Substitutions in a minibinder against a Kocuria ester cyclase

The target is an ester cyclase from unclassified Kocuria, or possibly one domain of it.

Target sequence: MSTQEQDAAGPSGEGEETCRRLIKEWNAAYNARDAEKFASCYAQDAVVTDPVSSEPLRGRKAVQQDVAAFLEALPDTSAELQEVLVDGSTVATRVLITGTQTGPMPTPSGPIPPTGRPVKVPMGVFSRFGSDSKIIEEYRYYDLAGMAEQLGGE

Starting binder sequence: MEIWARFLYRYAAEAPPPVREAMRELVDFLDEIDRSGRPYTPEDQARFERHKEAVRRAAGGADSAHLRNFDAMVESLVRRLIARQ

Predicted starting complex, target first:
């Protein structure tokens, strides 16, 4: 294998185009609503910080389990990429998640029972890609409390 | 850290004008520290807390997903500035 890869922190050279393609693939995988396909965008040892838990999601299987639960809550969900910014192997994404809650919605304080209500979840996502074009580290920012309010909190 | 500033300025633009102005000032403050490469100091922490108070004051006590997400992102950025020292 080429030693040139040792100098790169993820995709390099034409890295911005590659990172933009990878985020589009990540978005498409979410919109396929296939938990395993979505998780395949992540490295086996990926670390993901998500408001749903005080502990990060560690590993591809944890990512798969997390998104599977969310897909159960919102079986019709879709993600709209609103902005994509690239810097080296890091991508900052503003995405709008929408769906109708027909299953239980996980939260740190317990699941919210199905409400049948629509929800819109603006989310900021910062993803770092490794040399195999998989996400190795990710931070997600969204308002769990506001989502709960949409689902029935008045 | 340049991508965080770019993202946060665009994020702040969606806030009402008084909140937006306060958010931009907070991002300016952090961006200046980041671009300078200098260590993050206890005085910077005091200034950060004052900027957070200014944002809360501009919001007039309103609580929103937008404000909570902004707070989470700037707190994360500060932790990263400290960790790089």
């Amino acid at each position: 294998m080429s030693t040139q890869e040792q100098d790169a922190a993820g995709p390099s050279g034409e890295g911005e185009e590659t990172c933009r393609r990878l985020i589009k693939e990540w978005n498409a995988a979410y919109n396929a609503r296939d938990a395993e396909k979505f998780a395949s965008c992540y490295a086996q040892d990926a670390v993901v910080t998500d408001p749903v838990s005080s502990e990060p999601l560690r590993g591809r299987k944890a990512v798969q389990q997390d998104v599977a639960a969310f897909l159960e809550a919102l079986p019709d969900t879709s993600a709209e990429l609103q902005e994509v910014l690239v810097d080296g192997s890091t991508v900052a994404t503003r995405v709008l998640i929408t769906g109708t809650q027909t299953g239980p919605m996980p939260t740190p304080s317990g699941p919210i029972p199905p409400t049948g209500r629509p929800v819109k979840v603006p989310m900021g996502v910062f993803s770092r890609f490794g040399s195999d074009s998989k996400i190795i580290e990710e931070y997600r920012y969204y308002d769990l409390a506001g989502m709960a309010e949409q689902l029935g909190g008045e | 850290m340049e991508i965080w500033a770019r993202f946060l300025y665009r994020y702040a633009a969606e806030a009402p004008p008084p909140v937006r102005e306060a958010m931009r000032e907070l991002v300016d403050f952090l961006d200046e520290i980041d671009r300078s490469g200098r260590p993050y100091t206890p005085e910077d922490q005091a200034r950060f807390e004052r900027h957070k108070e200014a944002v809360r004051r501009a919001a007039g006590g309103a609580d929103s997903a937008h404000l909570r997400n902004f707070d989470a992102m700037v707190e994360s950025l500060v932790r990263r500035l400290i960790a790089r020292q």

All the structures and outcomes described here are computed predictions, and none has been measured in an experiment.

The binder's Ile3, in helix 1, rests against the target's strand residues Leu85, Val86, Asp87, Thr90, Val91 and Ala92. What happens if we change isoleucine 3 to glycine?

Prediction: Modelled affinity is far lower than for the parent, meaning the best design so far, and the mutant has no reliable placement on the target. Glycine probably leaves this patch uncovered and may also loosen the helix.

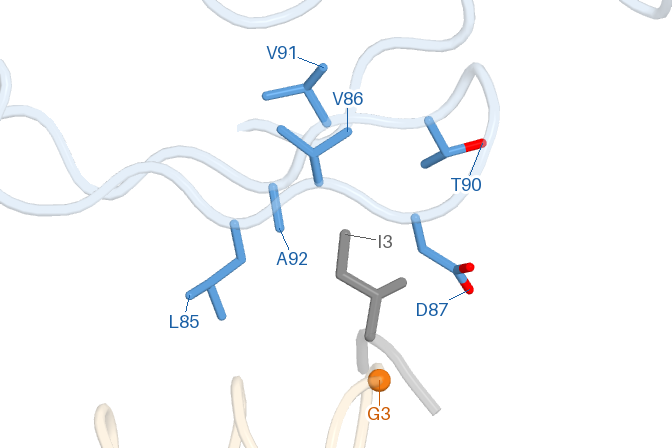
Isoleucine 3 to glycine in the parent's pose, with the old side chain gray, the new residue orange, and target residues including Leu85 and Ala92 blue. These views use one predicted model apiece and draw its polar contacts as dashes; the description keeps to bonds found in a majority of the models.

Also in helix 1, Arg10 touches the target's Glu83 and Leu85 and forms a salt bridge with the glutamate. What follows from changing arginine 10 to glutamine?

Prediction: The substitution is predicted to be strongly deleterious, leaving the binding mode uncertain. Glutamine is polar but shorter and uncharged, so losing the salt bridge is a likely cost.

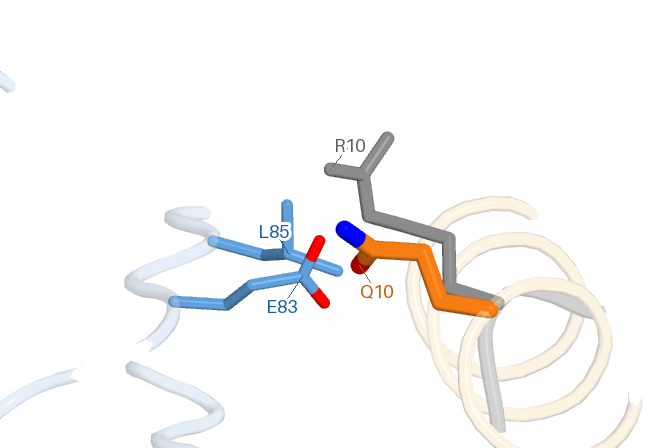
Arginine 10 to glutamine in the parent's pose, beside target Glu83 and Leu85.

Between those binder positions, Phe7 lies on the target's Leu85, Ala92, Arg94 and Phe126. How does phenylalanine 7 to glycine fare?

Prediction: By the model, this mutant is much less likely to bind, and no dependable complex emerges. Removing the ring presumably opens a gap among largely hydrophobic neighbours.

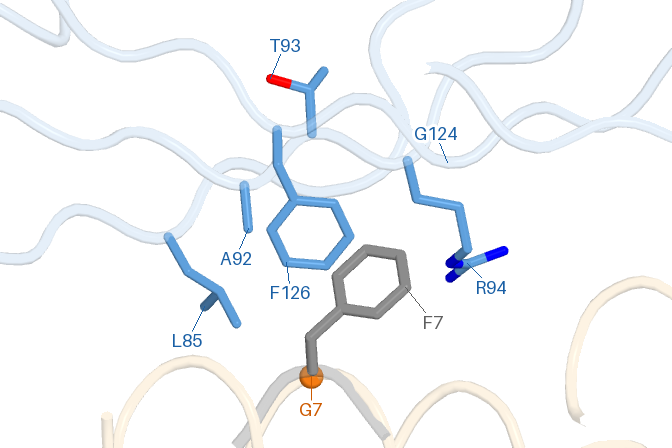
Phenylalanine 7 to glycine in the parent's pose, with target Leu85, Ala92, Arg94 and Phe126.

In the binder's helix 4, Arg80 leans on the target's Tyr139. What would you expect from arginine 80 to isoleucine?

Prediction: Computed affinity is much lower, and the binder's position is unresolved. A short, branched hydrophobe may suit this site poorly, but the modest contact with the tyrosine does not explain so large an effect.

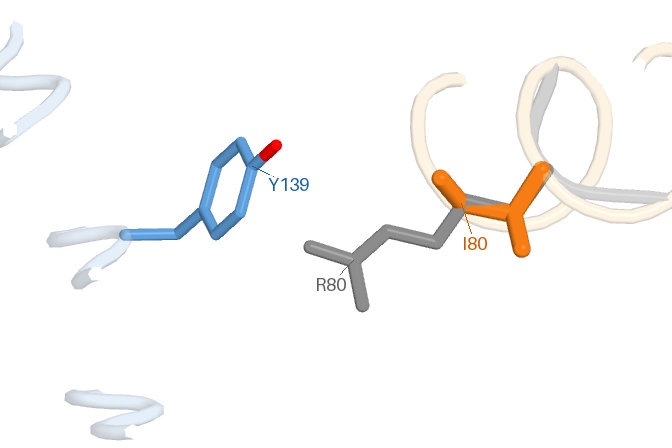
Arginine 80 to isoleucine in the parent's pose, near target Tyr139.

Back in helix 1, Arg6 touches the target's Leu85 and hydrogen bonds to the backbone of its Val86. What does arginine 6 to tyrosine do?

Prediction: It is predicted to be highly deleterious, with no trustworthy arrangement of the chains. A rigid ring probably cannot present a donor to that backbone as flexible arginine does.

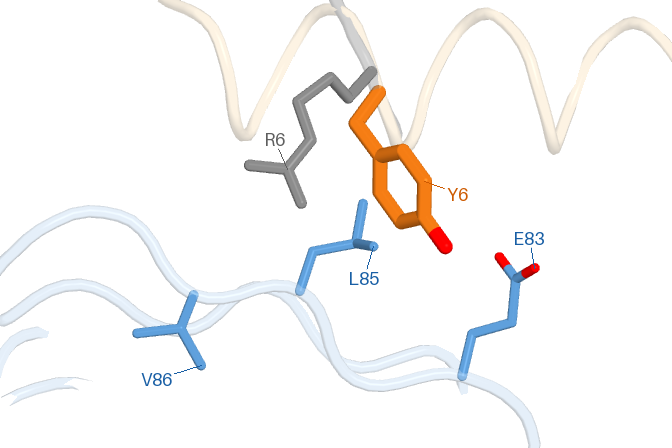
Arginine 6 to tyrosine in the parent's pose, with target Glu83, Leu85 and Val86.

The parent's Ile3 covers the target patch around Leu85 and Ala92. What about isoleucine 3 to asparagine, a residue of similar size?

Prediction: Binding becomes far less likely in the model, which cannot settle on a pose. The amide would probably give up water without finding good hydrogen bond partners.

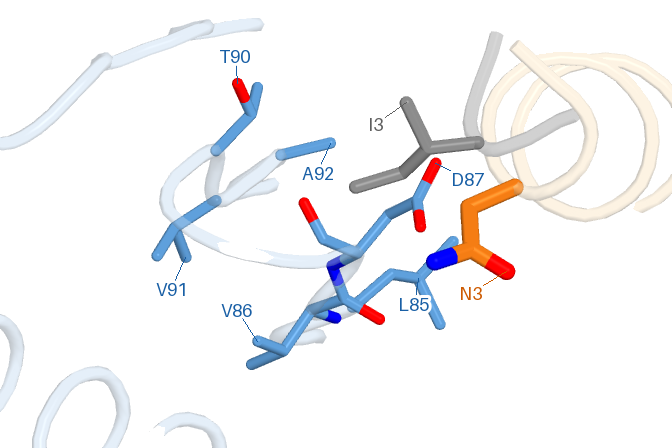
Isoleucine 3 to asparagine in the parent's pose, against target Leu85, Val86 and Ala92.

The binder's Arg6 bonds to the backbone of target Val86, while its Ala72, in helix 4, only grazes target Tyr141. What if arginine 6 to tyrosine comes with alanine 72 to isoleucine?

Prediction: Expected affinity is far below the parent's, and the new contacts are uncertain. The tyrosine fares very badly alone, so we learn only that the larger side chain at 72 does not rescue it.

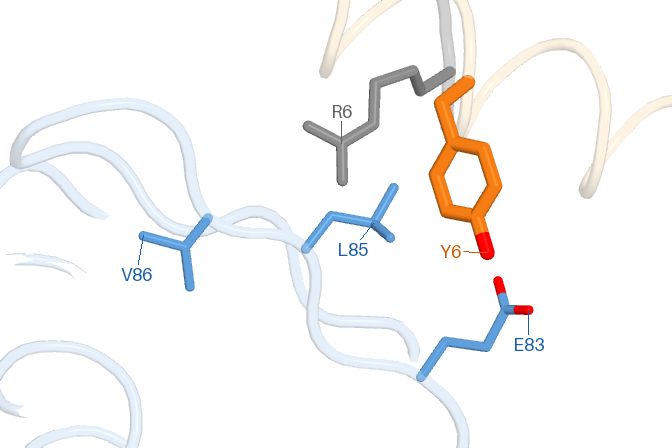
Arginine 6 to tyrosine in the double mutant, overlaid on the parent's pose beside target Leu85 and Val86.

The binder's Phe7 sets its ring among target Leu85, Ala92, Arg94 and Phe126. How does the site respond to phenylalanine 7 to methionine?

Prediction: The substitution is predicted to be deleterious, though less so than glycine, and the pose is doubtful. Methionine may replace some hydrophobic bulk without supplying the broad, flat face.

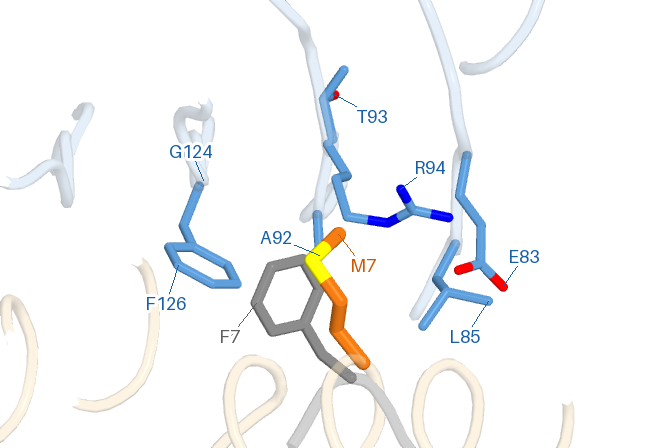
Phenylalanine 7 to methionine, among target Leu85, Ala92, Arg94 and Phe126.

The binder's Ile3 spans target residues Leu85 to Asp87 and Thr90 to Ala92. What is the effect of isoleucine 3 to valine?

Prediction: Modelled affinity is lower, with no secure placement, although the drop is smaller than for glycine or asparagine. Valine keeps the branching and hydrophobicity, suggesting that even one carbon matters to the fit.

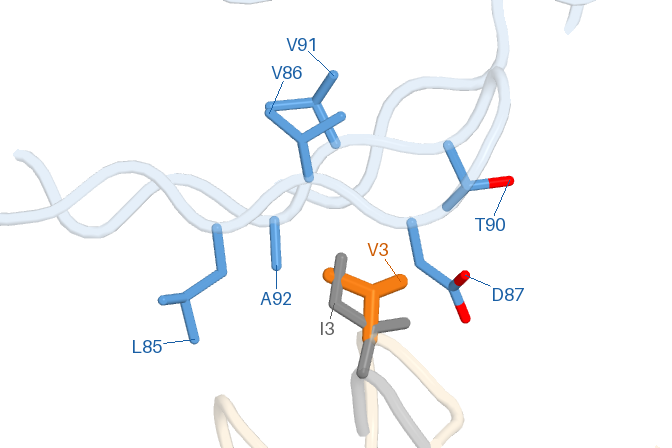
Isoleucine 3 to valine, facing target Leu85, Val86, Thr90 and Ala92.

At the same binder position, over target Leu85 and Ala92, what comes of changing isoleucine 3 to tyrosine?

Prediction: The model finds binding much less likely and offers no convincing complex. The ring is probably too bulky for a space that isoleucine fills closely.

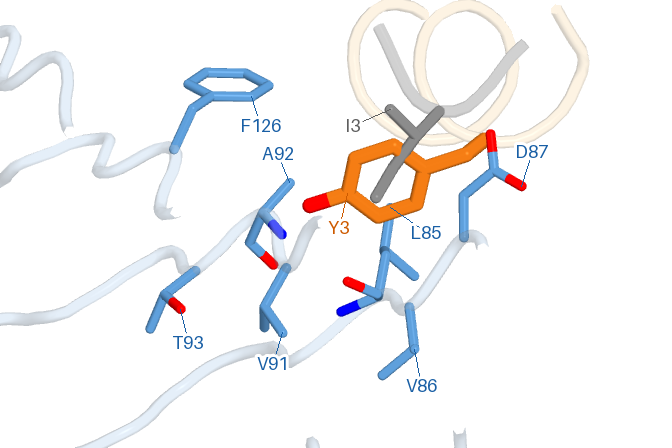
Isoleucine 3 to tyrosine in the parent's pose, with target Leu85, Ala92 and Phe126.

Target Arg94 is part of the surface under binder Phe7, and it also forms a salt bridge with Glu14 in helix 1. What happens with phenylalanine 7 to leucine plus glutamate 14 to lysine?

Prediction: Together they are predicted to be severely deleterious, and the interface is ill defined. Leucine may underfill the ring's space and lysine may repel the arginine, but their effects cannot be separated.

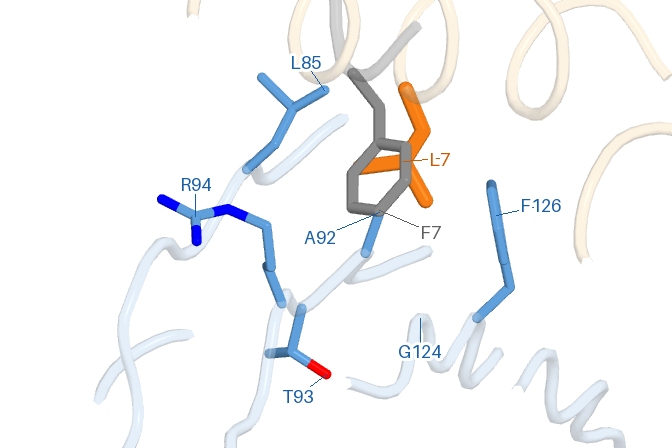
Phenylalanine 7 to leucine, with target Leu85, Arg94 and Phe126.

In helix 4, the binder's Arg68 makes a salt bridge with Asp143 in a target loop. Where does arginine 68 to methionine leave us?

Prediction: The change is predicted to be about neutral, and the parent is retained. Met68 lies against Asp143, while binder Phe7 gains contact with target Thr93 and binder Glu14 with target Arg94. The salt bridge at 68 seems dispensable, perhaps because packing compensates.

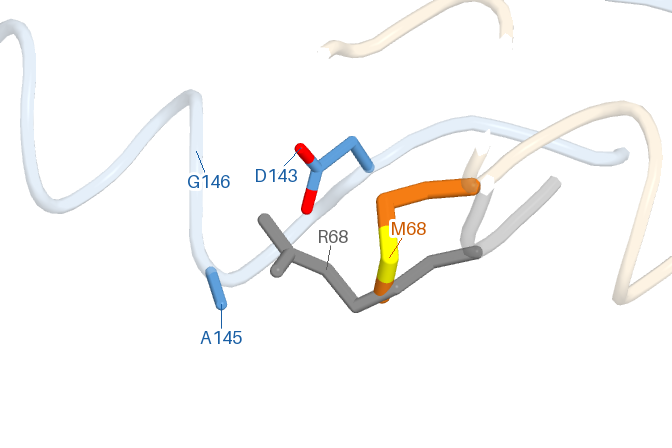
Arginine 68 to methionine, near target Asp143, Ala145 and Gly146.

Further along helix 4, Ser76 both touches and hydrogen bonds to the target's Tyr141. What do you expect of serine 76 to valine?

Prediction: Computed affinity is far lower, and no clear binding mode remains. Valine has no hydroxyl for the hydrogen bond, and its branched side chain may crowd the tyrosine.

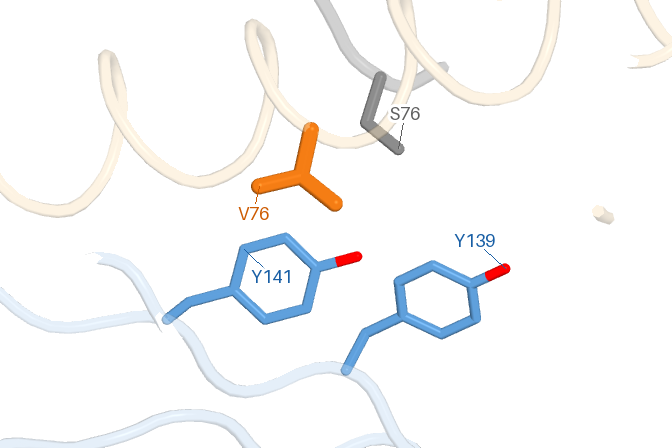
Serine 76 to valine, beside target Tyr139 and Tyr141.

Ser64 sits in a binder loop and has no consistent contact with the target. What does serine 64 to aspartate do?

Prediction: The substitution is predicted to be beneficial, and this mutant becomes the parent. Asp64 only brushes target Asp143, binder Phe7 adds contact with target Thr93, and binder Arg80 no longer rests on target Tyr139. These contacts do not readily explain the gain. Aspartate might stabilize the start of helix 4, where negative charge is generally favorable.

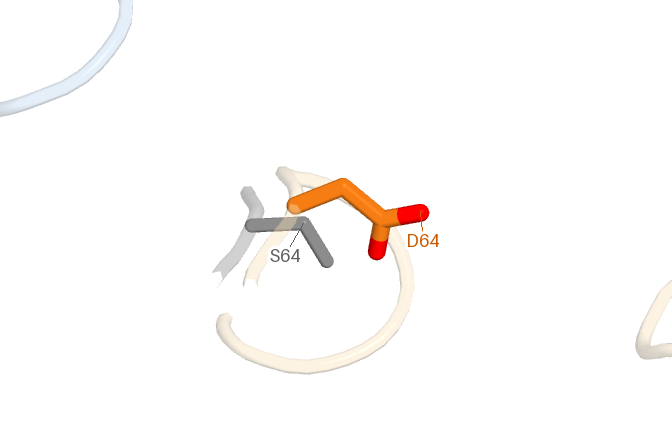
Serine 64 to aspartate, with no target residue near enough to be drawn.

In this parent, Phe7 meets target Leu85, Ala92, Thr93, Arg94 and Phe126, and Arg10 still pairs with target Glu83. How does phenylalanine 7 to alanine fare alongside arginine 10 to methionine?

Prediction: The mutant is far less likely to bind, by the model, and cannot be placed reliably. Loss of the ring and loss of the charge could both contribute, in line with the single mutants at these positions.

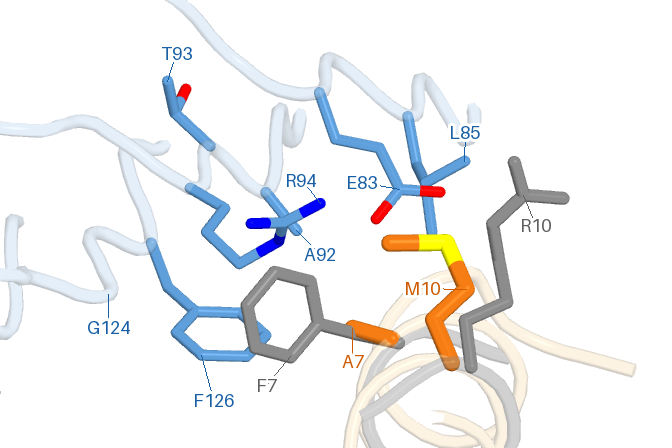
Phenylalanine 7 to alanine and arginine 10 to methionine in the parent's pose, with target Glu83, Leu85 and Phe126.

The binder's Ile3 and Arg10 both touch target Leu85, and the arginine also bridges to target Glu83. What results from isoleucine 3 to glycine with arginine 10 to lysine?

Prediction: Expected affinity is much lower, and the geometry is uncertain. Glycine at 3 could account for that alone, so we cannot tell whether lysine, which keeps the charge, is tolerated.

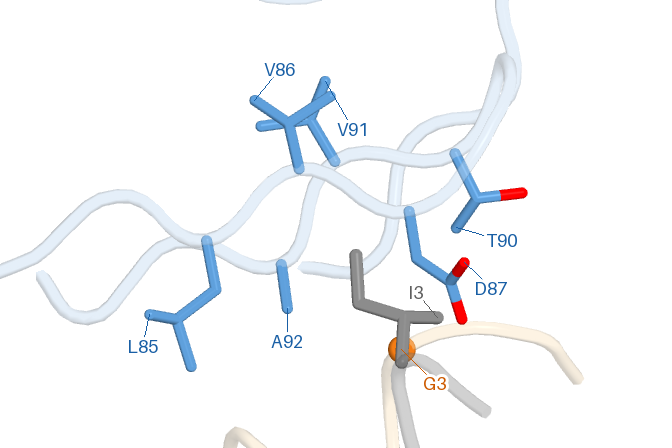
Isoleucine 3 to glycine in the double mutant, facing target Leu85, Val86 and Ala92.

The parent's Glu14 now makes only glancing contact with target Arg94, while its Arg68 lies against target Asp143 in a salt bridge. What happens with glutamate 14 to histidine and arginine 68 to phenylalanine?

Prediction: Modelled affinity is far higher, and both substitutions join Asp64 in a new parent. His14 hydrogen bonds to target Glu83 and Arg94 and rests against the latter. Phe68 lies on target Tyr142 and Asp143, while binder Asn69 gives up its contact with Tyr142 and its bond to the Asp143 backbone. Histidine can both donate and accept hydrogen bonds, which may suit its oppositely charged partners, and the phenyl ring may cover the loop better. Neither substitution appears alone, so the credit belongs to the pair.

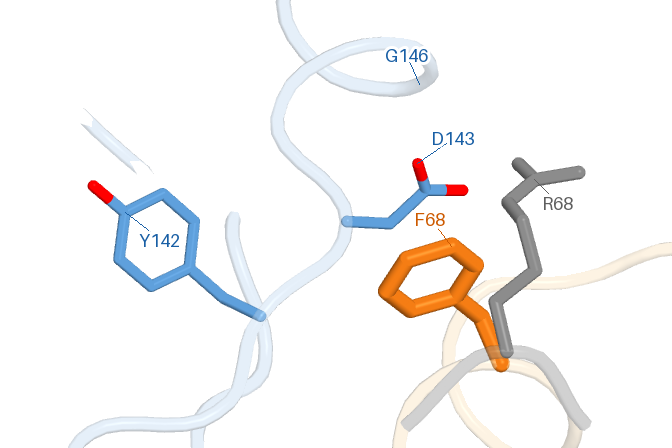
Arginine 68 to phenylalanine, with target Tyr142, Asp143 and Gly146.

The binder's Ile3 still covers the strands around target Leu85 and Ala92, and its Arg6 bonds to the backbone of target Val86. What about isoleucine 3 to phenylalanine with arginine 6 to valine?

Prediction: This pair is predicted to be strongly deleterious, with no well-defined complex. The ring may overfill its site, as tyrosine seems to, and valine's side chain cannot make the hydrogen bond.

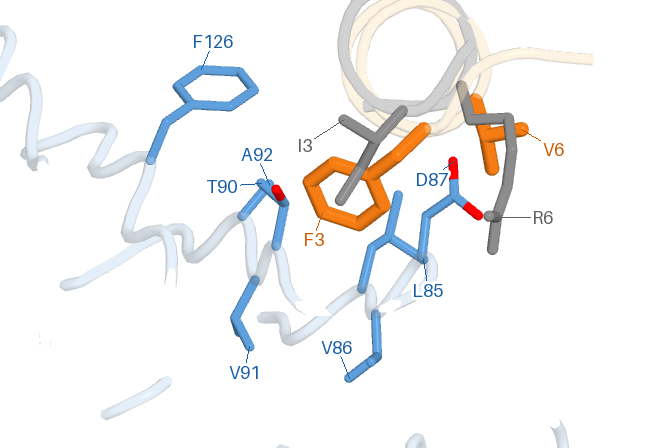
Isoleucine 3 to phenylalanine and arginine 6 to valine in the parent's pose, with target Leu85, Val86 and Ala92.

With binder Arg6 bonded to target Val86, and binder Phe68 against target Tyr142 and Asp143, what follows from arginine 6 to histidine plus phenylalanine 68 to isoleucine?

Prediction: The model makes binding much less likely and leaves the pose in doubt, so the parent stands. Histidine may be too short to reach the backbone, and isoleucine may cover the loop poorly. Either or both could be responsible.

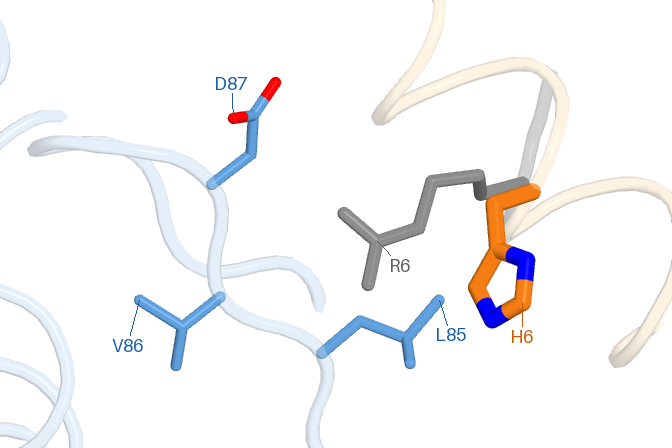
Arginine 6 to histidine in the parent's pose, beside target Leu85, Val86 and Asp87.

The best design overall carries serine 64 to aspartate, glutamate 14 to histidine and arginine 68 to phenylalanine. Its predicted affinity is far higher than the starting binder's, and its interface is modelled with confidence.

Final binder sequence: MEIWARFLYRYAAHAPPPVREAMRELVDFLDEIDRSGRPYTPEDQARFERHKEAVRRAAGGADDAHLFNFDAMVESLVRRLIARQ

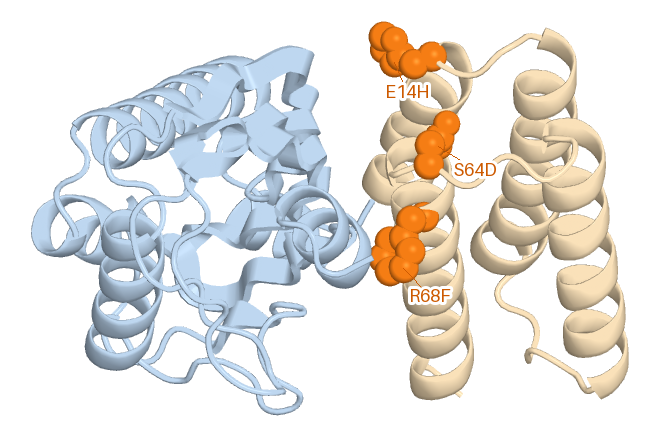
The whole final complex, with the target pale blue, the binder pale orange and the side chains that differ from the start as orange spheres.

What, then, does this target want from a binder? On helix 1, the predictions favor closely fitted hydrophobic side chains over the target's strands: isoleucine at 3, against target Leu85 to Asp87 and Thr90 to Ala92, and phenylalanine at 7, among target Leu85, Ala92, Arg94 and Phe126. Around them they favor long polar side chains, with Arg6 reaching the backbone of target Val86 and Arg10 pairing with target Glu83.

On helix 4, they favor a small hydroxyl at 76 for target Tyr141, with aspartate at 64 in the preceding loop. An aromatic ring at 68, on target Tyr142 and Asp143, is favored in combination with histidine at 14, which links target Glu83 and Arg94. The binder's Trp4 and Met73 also cover target Phe126 and Tyr141, although no mutant tests them.

The predictions argue against shrinking, enlarging or adding polarity to binder position 3, removing the ring at 7 or the charge at 10, and placing tyrosine at 6 or valine at 76. They also disfavor isoleucine at 80, even though Arg80 has no steady contact in the final interface.